# Reading a nanobody's interface with a MORN repeat protein

The surface covered by this nanobody is a stretch of strands and loops on a MORN repeat-containing protein from Marseilleviridae, where charged side chains mingle with aromatic and aliphatic ones. All structures and binding effects here were computed, so experiments might show otherwise.

Target: MQSTKTLLPDQGDGKIRHQKVKRWKEWDFMGRVRHHKKVERFCDGKRHGNSDVFINGKIDSSTQYVDGEMHGTERVWFESGRLSMVTHYFKGKCHGVHKTFHEDGTIAWETRYVQDKPFDDERFWGLEEGKSSKKQSER

Starting nanobody: EVQLVESGGGLVQPGGSLRLSCAASGFPFEEYWMSWVRQAPGKGLEWVAVISGEGDHTDYVDSVKGRFTISRDNAKKSLYLQMNSLRAEDTAVYYCARGRAGGGSRFPFRLQVRGQGTLVTVSS

Predicted complex (target, then binder):
């Protein structure tokens, strides 16, 4: 594993920003090596900005942080480079739209959250007969 | 291969304590946020707790705050859940789970790998 720490440009507000880059290997179920690179960004010692993971040089995931908490978007990609998931956070809690996608780009699941609580249960959406809006579409 | 093996479950009376352990192998444990999730009989998976790779951030589902403590030992590649003041509603199979390397989640749907679980039964 390699790990480096680098100061980032001053934003004019007197805060100390840096990033950490870490690299390691994992082996998939077929025995193929997957080279991971993680880039984490910090402001005054707390996660701030994007935390990104690359696998074999391609973006795997990216998560936005503000003041140590997830805030903004998180995105995850398939190995093909197509978007797999997007989730929104507000001050560390899931808040906003959550979507997952099939490899062909069609939406597999979509729901909304308010403070980690899904909006798609029957109490929120009114009467939804027998449908268990809890499950992703699998077609 | 990535493996997660839970242990430490058992039968305990209400108000009792248990400490769950999870042995991790096949990946650089310290680079991943780790979680405990549980599944009560006949119910879906519920996220219980998460800890960051370096252990500097933890979070818990509200129903266990103040009673449960998640911790990790990166040198031993082990994850722990100290469970105090156990209640009947804590009865479940408890799973150790790994998320993506880029961060943890309060949701089971973000987890990549889960162990086979260890049963905790809280009963009089």
């Amino acid at each position: 594993m390699q790990s480096t720490k680098t100061l980032l440009p001053d934003q004019g507000d007197g805060k100390i920003r840096h990033q950490k880059v870490k690299r390691w290997k994992e082996w998939d179920f077929m025995g193929r090596v997957r080279h991971h690179k993680k880039v984490e960004r910090f402001c005054d010692g707390k996660r701030h900005g994007n935390s990104d993971v690359f696998i074999n040089g391609k973006i795997d995931s990216s998560t936005q942080y503000v003041d140590g908490e997830m805030h903004g978007t998180e995105r995850v990609w398939f190995e093909s480079g197509r978007l797999s998931m997007v989730t929104h956070y507000f001050k560390g809690k899931c808040h906003g739209v959550h979507k997952t996608f099939h490899e062909d780009g069609t939406i597999a699941w979509e729901t909304r959250y308010v403070q980690d609580k899904p909006f798609d249960d029957e109490r929120f959406w009114g009467l939804e007969e027998g449908k268990s809006s809890k499950k992703q579409s699998e077609r | 291969e990535v493996q997660l093996v839970e242990s430490g479950g058992g039968l305990v009376q209400p108000g009792g304590s248990l400490r769950l352990s999870c042995a991790a192998s096949g990946f650089p444990f310290e680079e991943y946020w780790m979680s405990w999730v549980r599944q009560a009989p006949g119910k879906g998976l519920e996220w219980v707790a998460v800890i960051s790779g370096e252990g500097d951030h933890t979070d818990y589902v509200d129903s266990v705050k103040g009673r449960f403590t998640i911790s990790r030992d990166n040198a031993k590649k082990s994850l722990y859940l100290q469970m105090n003041s156990l209640r009947a509603e804590d009865t479940a199979v408890y799973y150790c789970a790994r998320g993506r390397a880029g961060g943890g989640s309060r949701f089971p749907f973000r987890l990549q790998v889960r162990g086979q679980g260890t049963l905790v039964t809280v009963s009089s």

Numbering runs sequentially along each chain and follows no antibody scheme. Each round altered the best design so far, called the reference, and was judged against it.

## Round 1: P28E

The CDR1 swap P28E was predicted to strengthen binding and became the reference. Like the proline, Glu28 lay against target Trp24, so the local contacts did not explain the gain. Elsewhere, binder Ala101 gained a backbone hydrogen bond to target Lys38, and binder Arg106 met target Lys93.

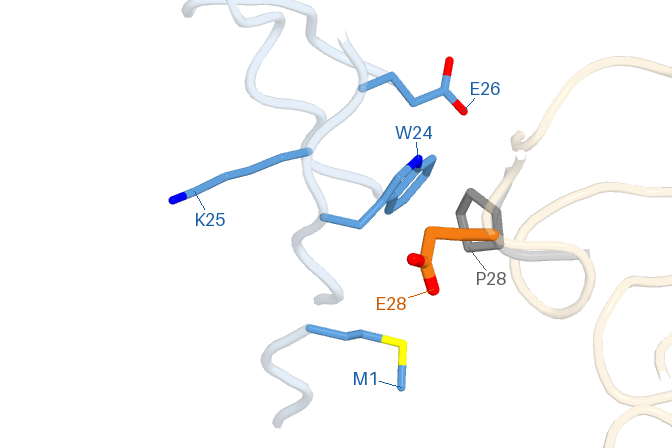
P28E, with the old side chain gray, the new one orange, and target Met1, Trp24, Lys25 and Glu26 blue. In every panel, a dashed line is a polar contact in that particular model; the description keeps to bonds found in a majority of the models.

## Round 2: Y32H

With Y32H, also in CDR1, predicted affinity fell. Binder Tyr32 had rested against target Trp24 and Glu26 and hydrogen-bonded to the latter. The shorter histidine only grazed Glu26, and the nanobody shifted.

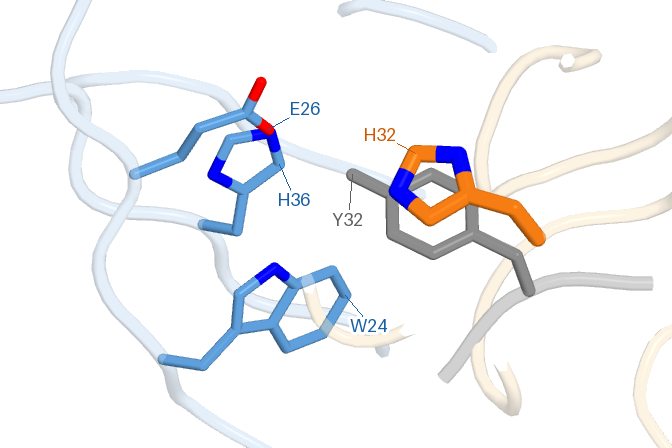
Y32H beside target Trp24, Glu26 and His36.

## Round 3: Y32F

Y32F was computed to be unfavorable. Phenylalanine kept the contact with target Trp24 but had no hydroxyl to offer Glu26, and the pose moved. An aromatic ring apparently did only part of the tyrosine's job.

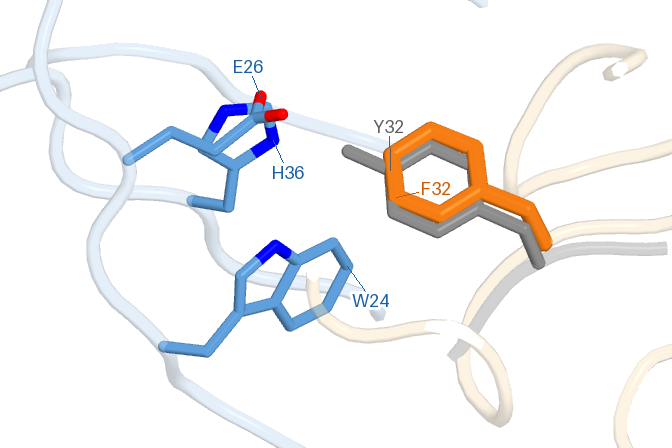
Y32F with target Trp24, Glu26 and His36.

## Round 4: Y32N

Y32N was predicted to destabilize the complex severely, and no reliable binding pose emerged. Asparagine can donate hydrogen bonds, but it probably lacked the reach for target Glu26 and the flat surface for Trp24. Tyr32 stayed.

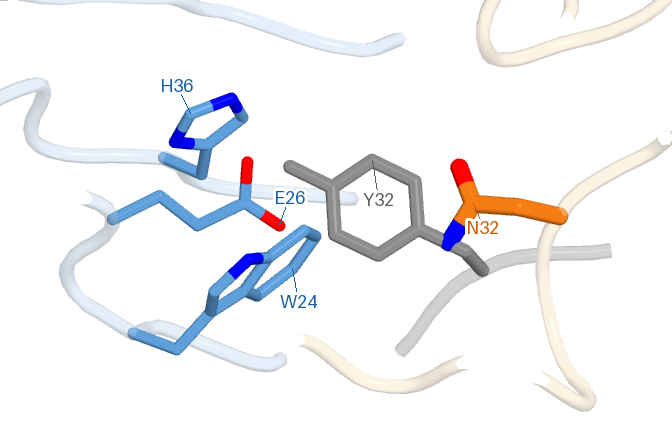
Y32N near target Trp24, Glu26 and His36.

## Round 5: A101E

Predicted affinity fell sharply with A101E in CDR3. Binder Ala101 had nestled against target Trp24 while its backbone bonded to target Lys38. The variant could not be placed with confidence, perhaps because a long, charged side chain did not fit, even near a lysine.

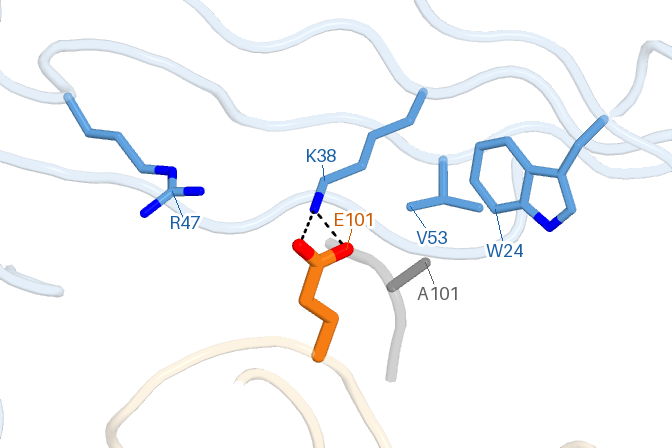
A101E among target Trp24, Lys38, Arg47 and Val53.

## Round 6: A101I

A101I was predicted to weaken binding greatly. Isoleucine touched target Trp24, Lys38 and Val53, but the nanobody moved, and the backbone bonds from binder positions 31 and 101 to Lys38 disappeared. Both replacements suggested a tight space suited to alanine, which was kept.

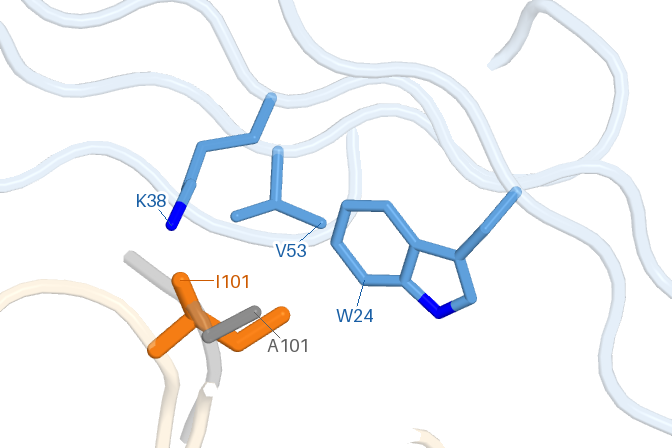
A101I with target Trp24, Lys38 and Val53.

## Round 7: G102D

G102D in CDR3 was computed to be highly unfavorable. Binder Gly102 had skimmed target Lys38, Ser51, Val53, Thr63 and Tyr65, whereas the variant had no dependable pose. The loop may have run too close to the strands to admit a charged side chain.

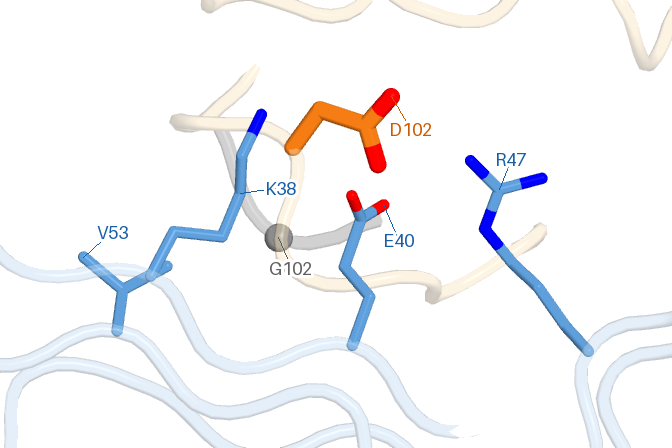
G102D laid onto the earlier pose, with target Lys38, Glu40, Arg47 and Val53.

## Round 8: D56R

The CDR2 swap D56R was predicted to destabilize the complex greatly. Binder Asp56 had formed a salt bridge with target Arg47. Reversing the charge presumably turned attraction into repulsion, although the resulting pose was too uncertain to show this.

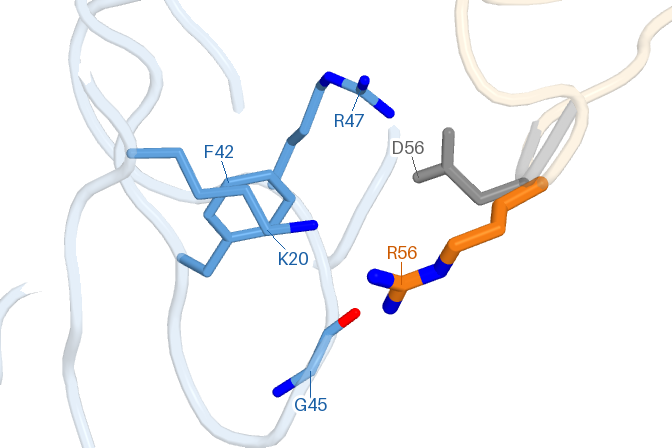
D56R laid onto the earlier pose, with target Lys20, Phe42, Gly45 and Arg47.

## Round 9: H57N/L111R

Predicted affinity rose with H57N/L111R, and both swaps entered the reference. In CDR2, His57 had brushed target Arg47 and Gly68, and Asn57 made similarly faint contact with Tyr65 and Gly68. In CDR3, Leu111 had lacked a consistent partner, but the longer Arg111 reached target Phe29.

The nanobody also resettled: its Trp33 moved from target Arg47 to Met70, and its Asp62 traded a salt bridge with target Lys93 for one with Lys117. This round alone could not divide the credit between the swaps.

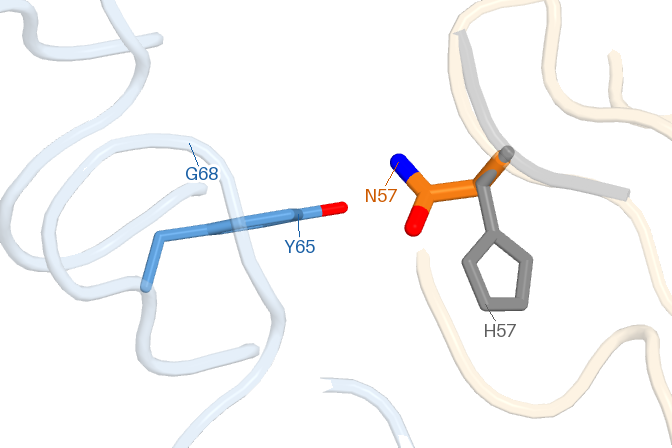
H57N near target Tyr65 and Gly68, with the old binder laid onto the new pose.

## Round 10: R100P

R100P in CDR3 left predicted affinity essentially unchanged, and the reference stood. Binder Arg100 had paired with target Asp60 and leaned on Val76, while proline only grazed target Ser61 and Glu74. In the shifted pose, binder Trp33 and Asn57 engaged target Arg47, which may have offset the lost salt bridge.

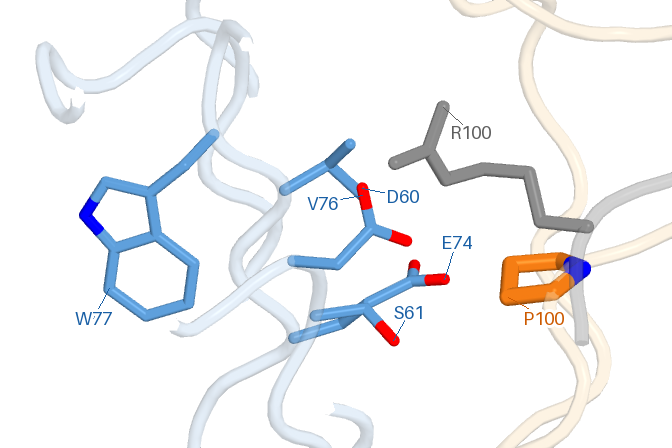
R100P among target Asp60, Ser61, Glu74, Val76 and Trp77.

## Round 11: R111L

The reversion R111L was predicted to weaken binding. The contact with target Phe29 vanished and, as the pose changed, binder Glu31 and Phe107 lost packing against target Lys22 and Met85, respectively. Because Asn57 remained, this comparison isolated a contribution from Arg111, which was retained. Arginine's ability to lie against an aromatic ring offered a plausible reason.

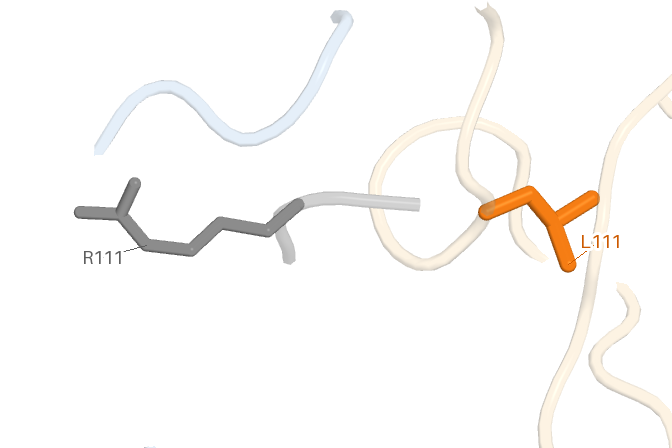
R111L, with the old binder laid onto the new pose and no target residue close enough to draw.

## Round 12: F27N/F107R

F27N/F107R was computed to be strongly unfavorable and gave no trustworthy pose. In CDR1, Phe27 had hardly reached target Glu26, but in CDR3, Phe107 had sat among target Met85, Thr87, His98 and Tyr113. Replacing that ring with a charge was a likely cause, though Phe27 might also have supported its own loop.

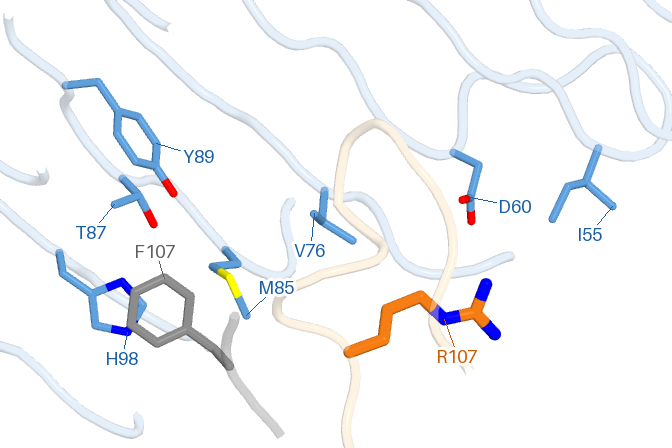
F107R laid onto the earlier pose, with target residues including Met85, Thr87, Tyr89 and His98.

## Round 13: P108H

P108H in CDR3 was predicted to stabilize the complex and was carried forward. Proline had touched target Leu127, whereas histidine settled against the target's strand residues Val76 and Met85. The pose adjusted, and binder Asn57 gained a hydrogen bond to the backbone of target Gly68. Releasing proline's constraint may have let the loop seat a ring on this nonpolar patch.

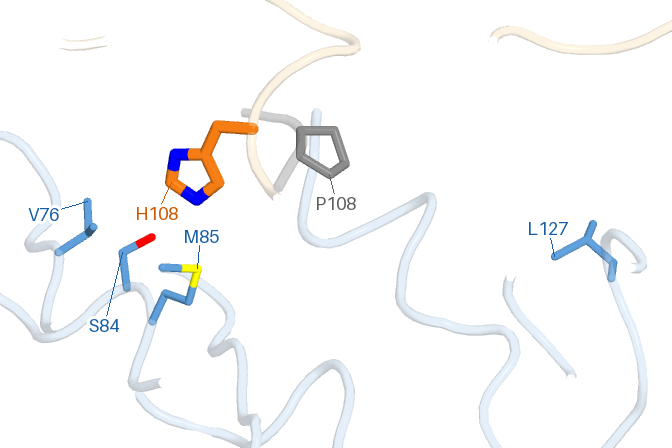
P108H with target Val76, Ser84, Met85 and Leu127.

## Round 14: R100H/H108F

With R100H/H108F, predicted affinity fell. Binder His100 exchanged arginine's bonds to target Asp60 for hydrogen bonds to Ser61 and Glu74, while binder Phe108 left target Val76 and Met85 for Phe124. The accompanying shift cost binder Glu54 its salt bridge with target Lys22. Neither swap could be blamed alone, and neither was kept.

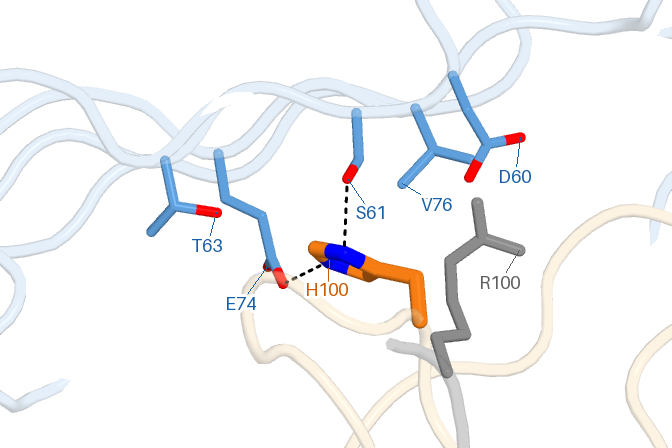
R100H among target Asp60, Ser61, Thr63, Glu74 and Val76.

## Round 15: G104P

G104P in CDR3 was predicted to weaken binding severely. The backbone of binder Gly104 had hydrogen-bonded to target Glu74. Proline rested against target Met70 and Glu74 without that bond, and contacts in CDR1 and CDR2 loosened. Proline lacks an amide hydrogen and restricts backbone angles, and either feature could have mattered.

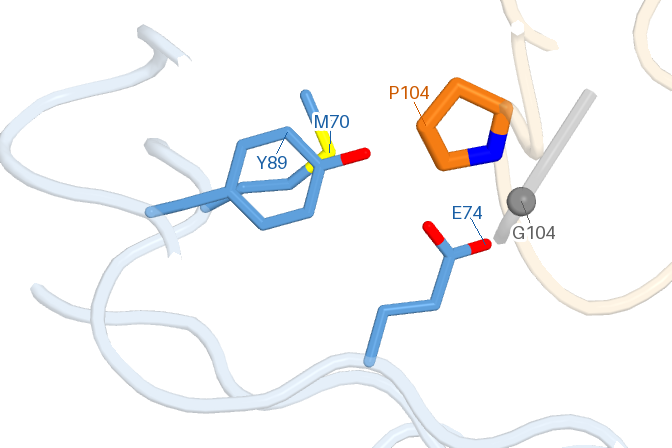
G104P near target Met70, Glu74 and Tyr89, with the old binder laid onto the new pose.

## Round 16: E54T

Predicted affinity fell steeply with E54T in CDR2. Binder Glu54 had made a salt bridge with target Lys22 despite lying near the like-charged target Glu40. The threonine variant could not be placed reliably, suggesting that the attraction had outweighed the repulsion.

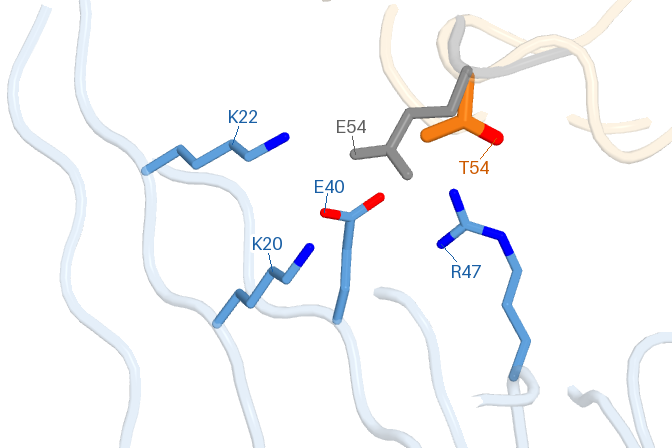
E54T laid onto the earlier pose, with target Lys20, Lys22, Glu40 and Arg47.

## Round 17: R106S

R106S in CDR3 was predicted to destabilize the complex greatly. Binder Arg106 had lain against target Cys94 and held target Asp116 through a salt bridge and a hydrogen bond to its backbone. Serine, probably too short to span the gap, made no lasting contact, and the nanobody shifted.

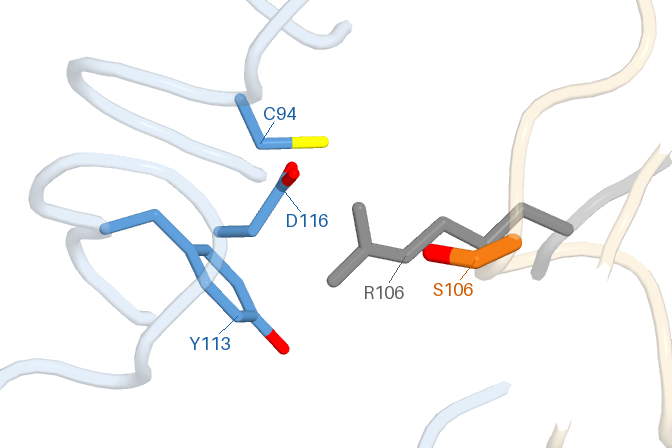
R106S with target Cys94, Tyr113 and Asp116.

## Round 18: R100E

R100E was computed to be highly unfavorable, leaving no credible pose. Binder Arg100 had bonded to both the side chain and backbone of target Asp60. Since proline had been tolerated in an earlier reference, repulsion from target Asp60 and Glu74 seemed a likelier explanation than the lost bonds alone.

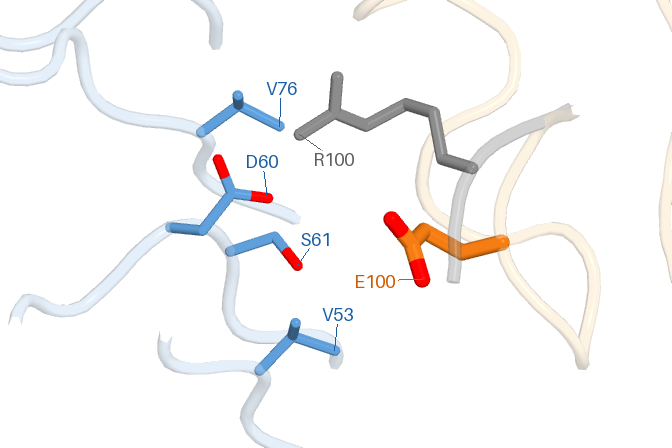
R100E near target Val53, Asp60, Ser61 and Val76.

## The final design and what this target wants

The best design came from round 13 and carried P28E/H57N/P108H/L111R. It was predicted to bind far better than the starting nanobody, with a confidently modelled interface.

Final nanobody: EVQLVESGGGLVQPGGSLRLSCAASGFEFEEYWMSWVRQAPGKGLEWVAVISGEGDNTDYVDSVKGRFTISRDNAKKSLYLQMNSLRAEDTAVYYCARGRAGGGSRFHFRRQVRGQGTLVTVSS

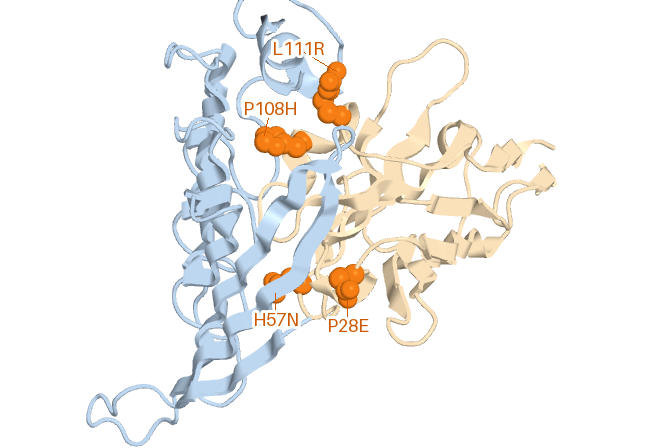
The final complex, with the target pale blue, the binder pale orange and the side chains that differ from the start as orange spheres.

The predictions favored a binder that matched the target's charges patch by patch. Acidic Glu31, Glu54 and Asp56 faced the target's Lys22, Lys38 and Arg47, while Arg98 and Arg106 paired with target Glu26 and Asp116, although positions 31 and 98 were never varied. Binder position 100 accepted arginine or proline, but not glutamate.

They also favored rings at several binder positions: Tyr32 with its hydroxyl at target Trp24 and Glu26, His108 on target Val76 and Met85, and probably Phe107 beside target His98 and Tyr113. Glutamate was preferred to proline at binder position 28, and arginine to leucine at 111.

Where CDR3 ran close to the target, the predictions favored the small Ala101, Gly102 and Gly104. The changes to avoid were adding bulk, charge or rigidity to that stretch, replacing Tyr32, and removing or reversing the charges at binder positions 54, 56 and 106.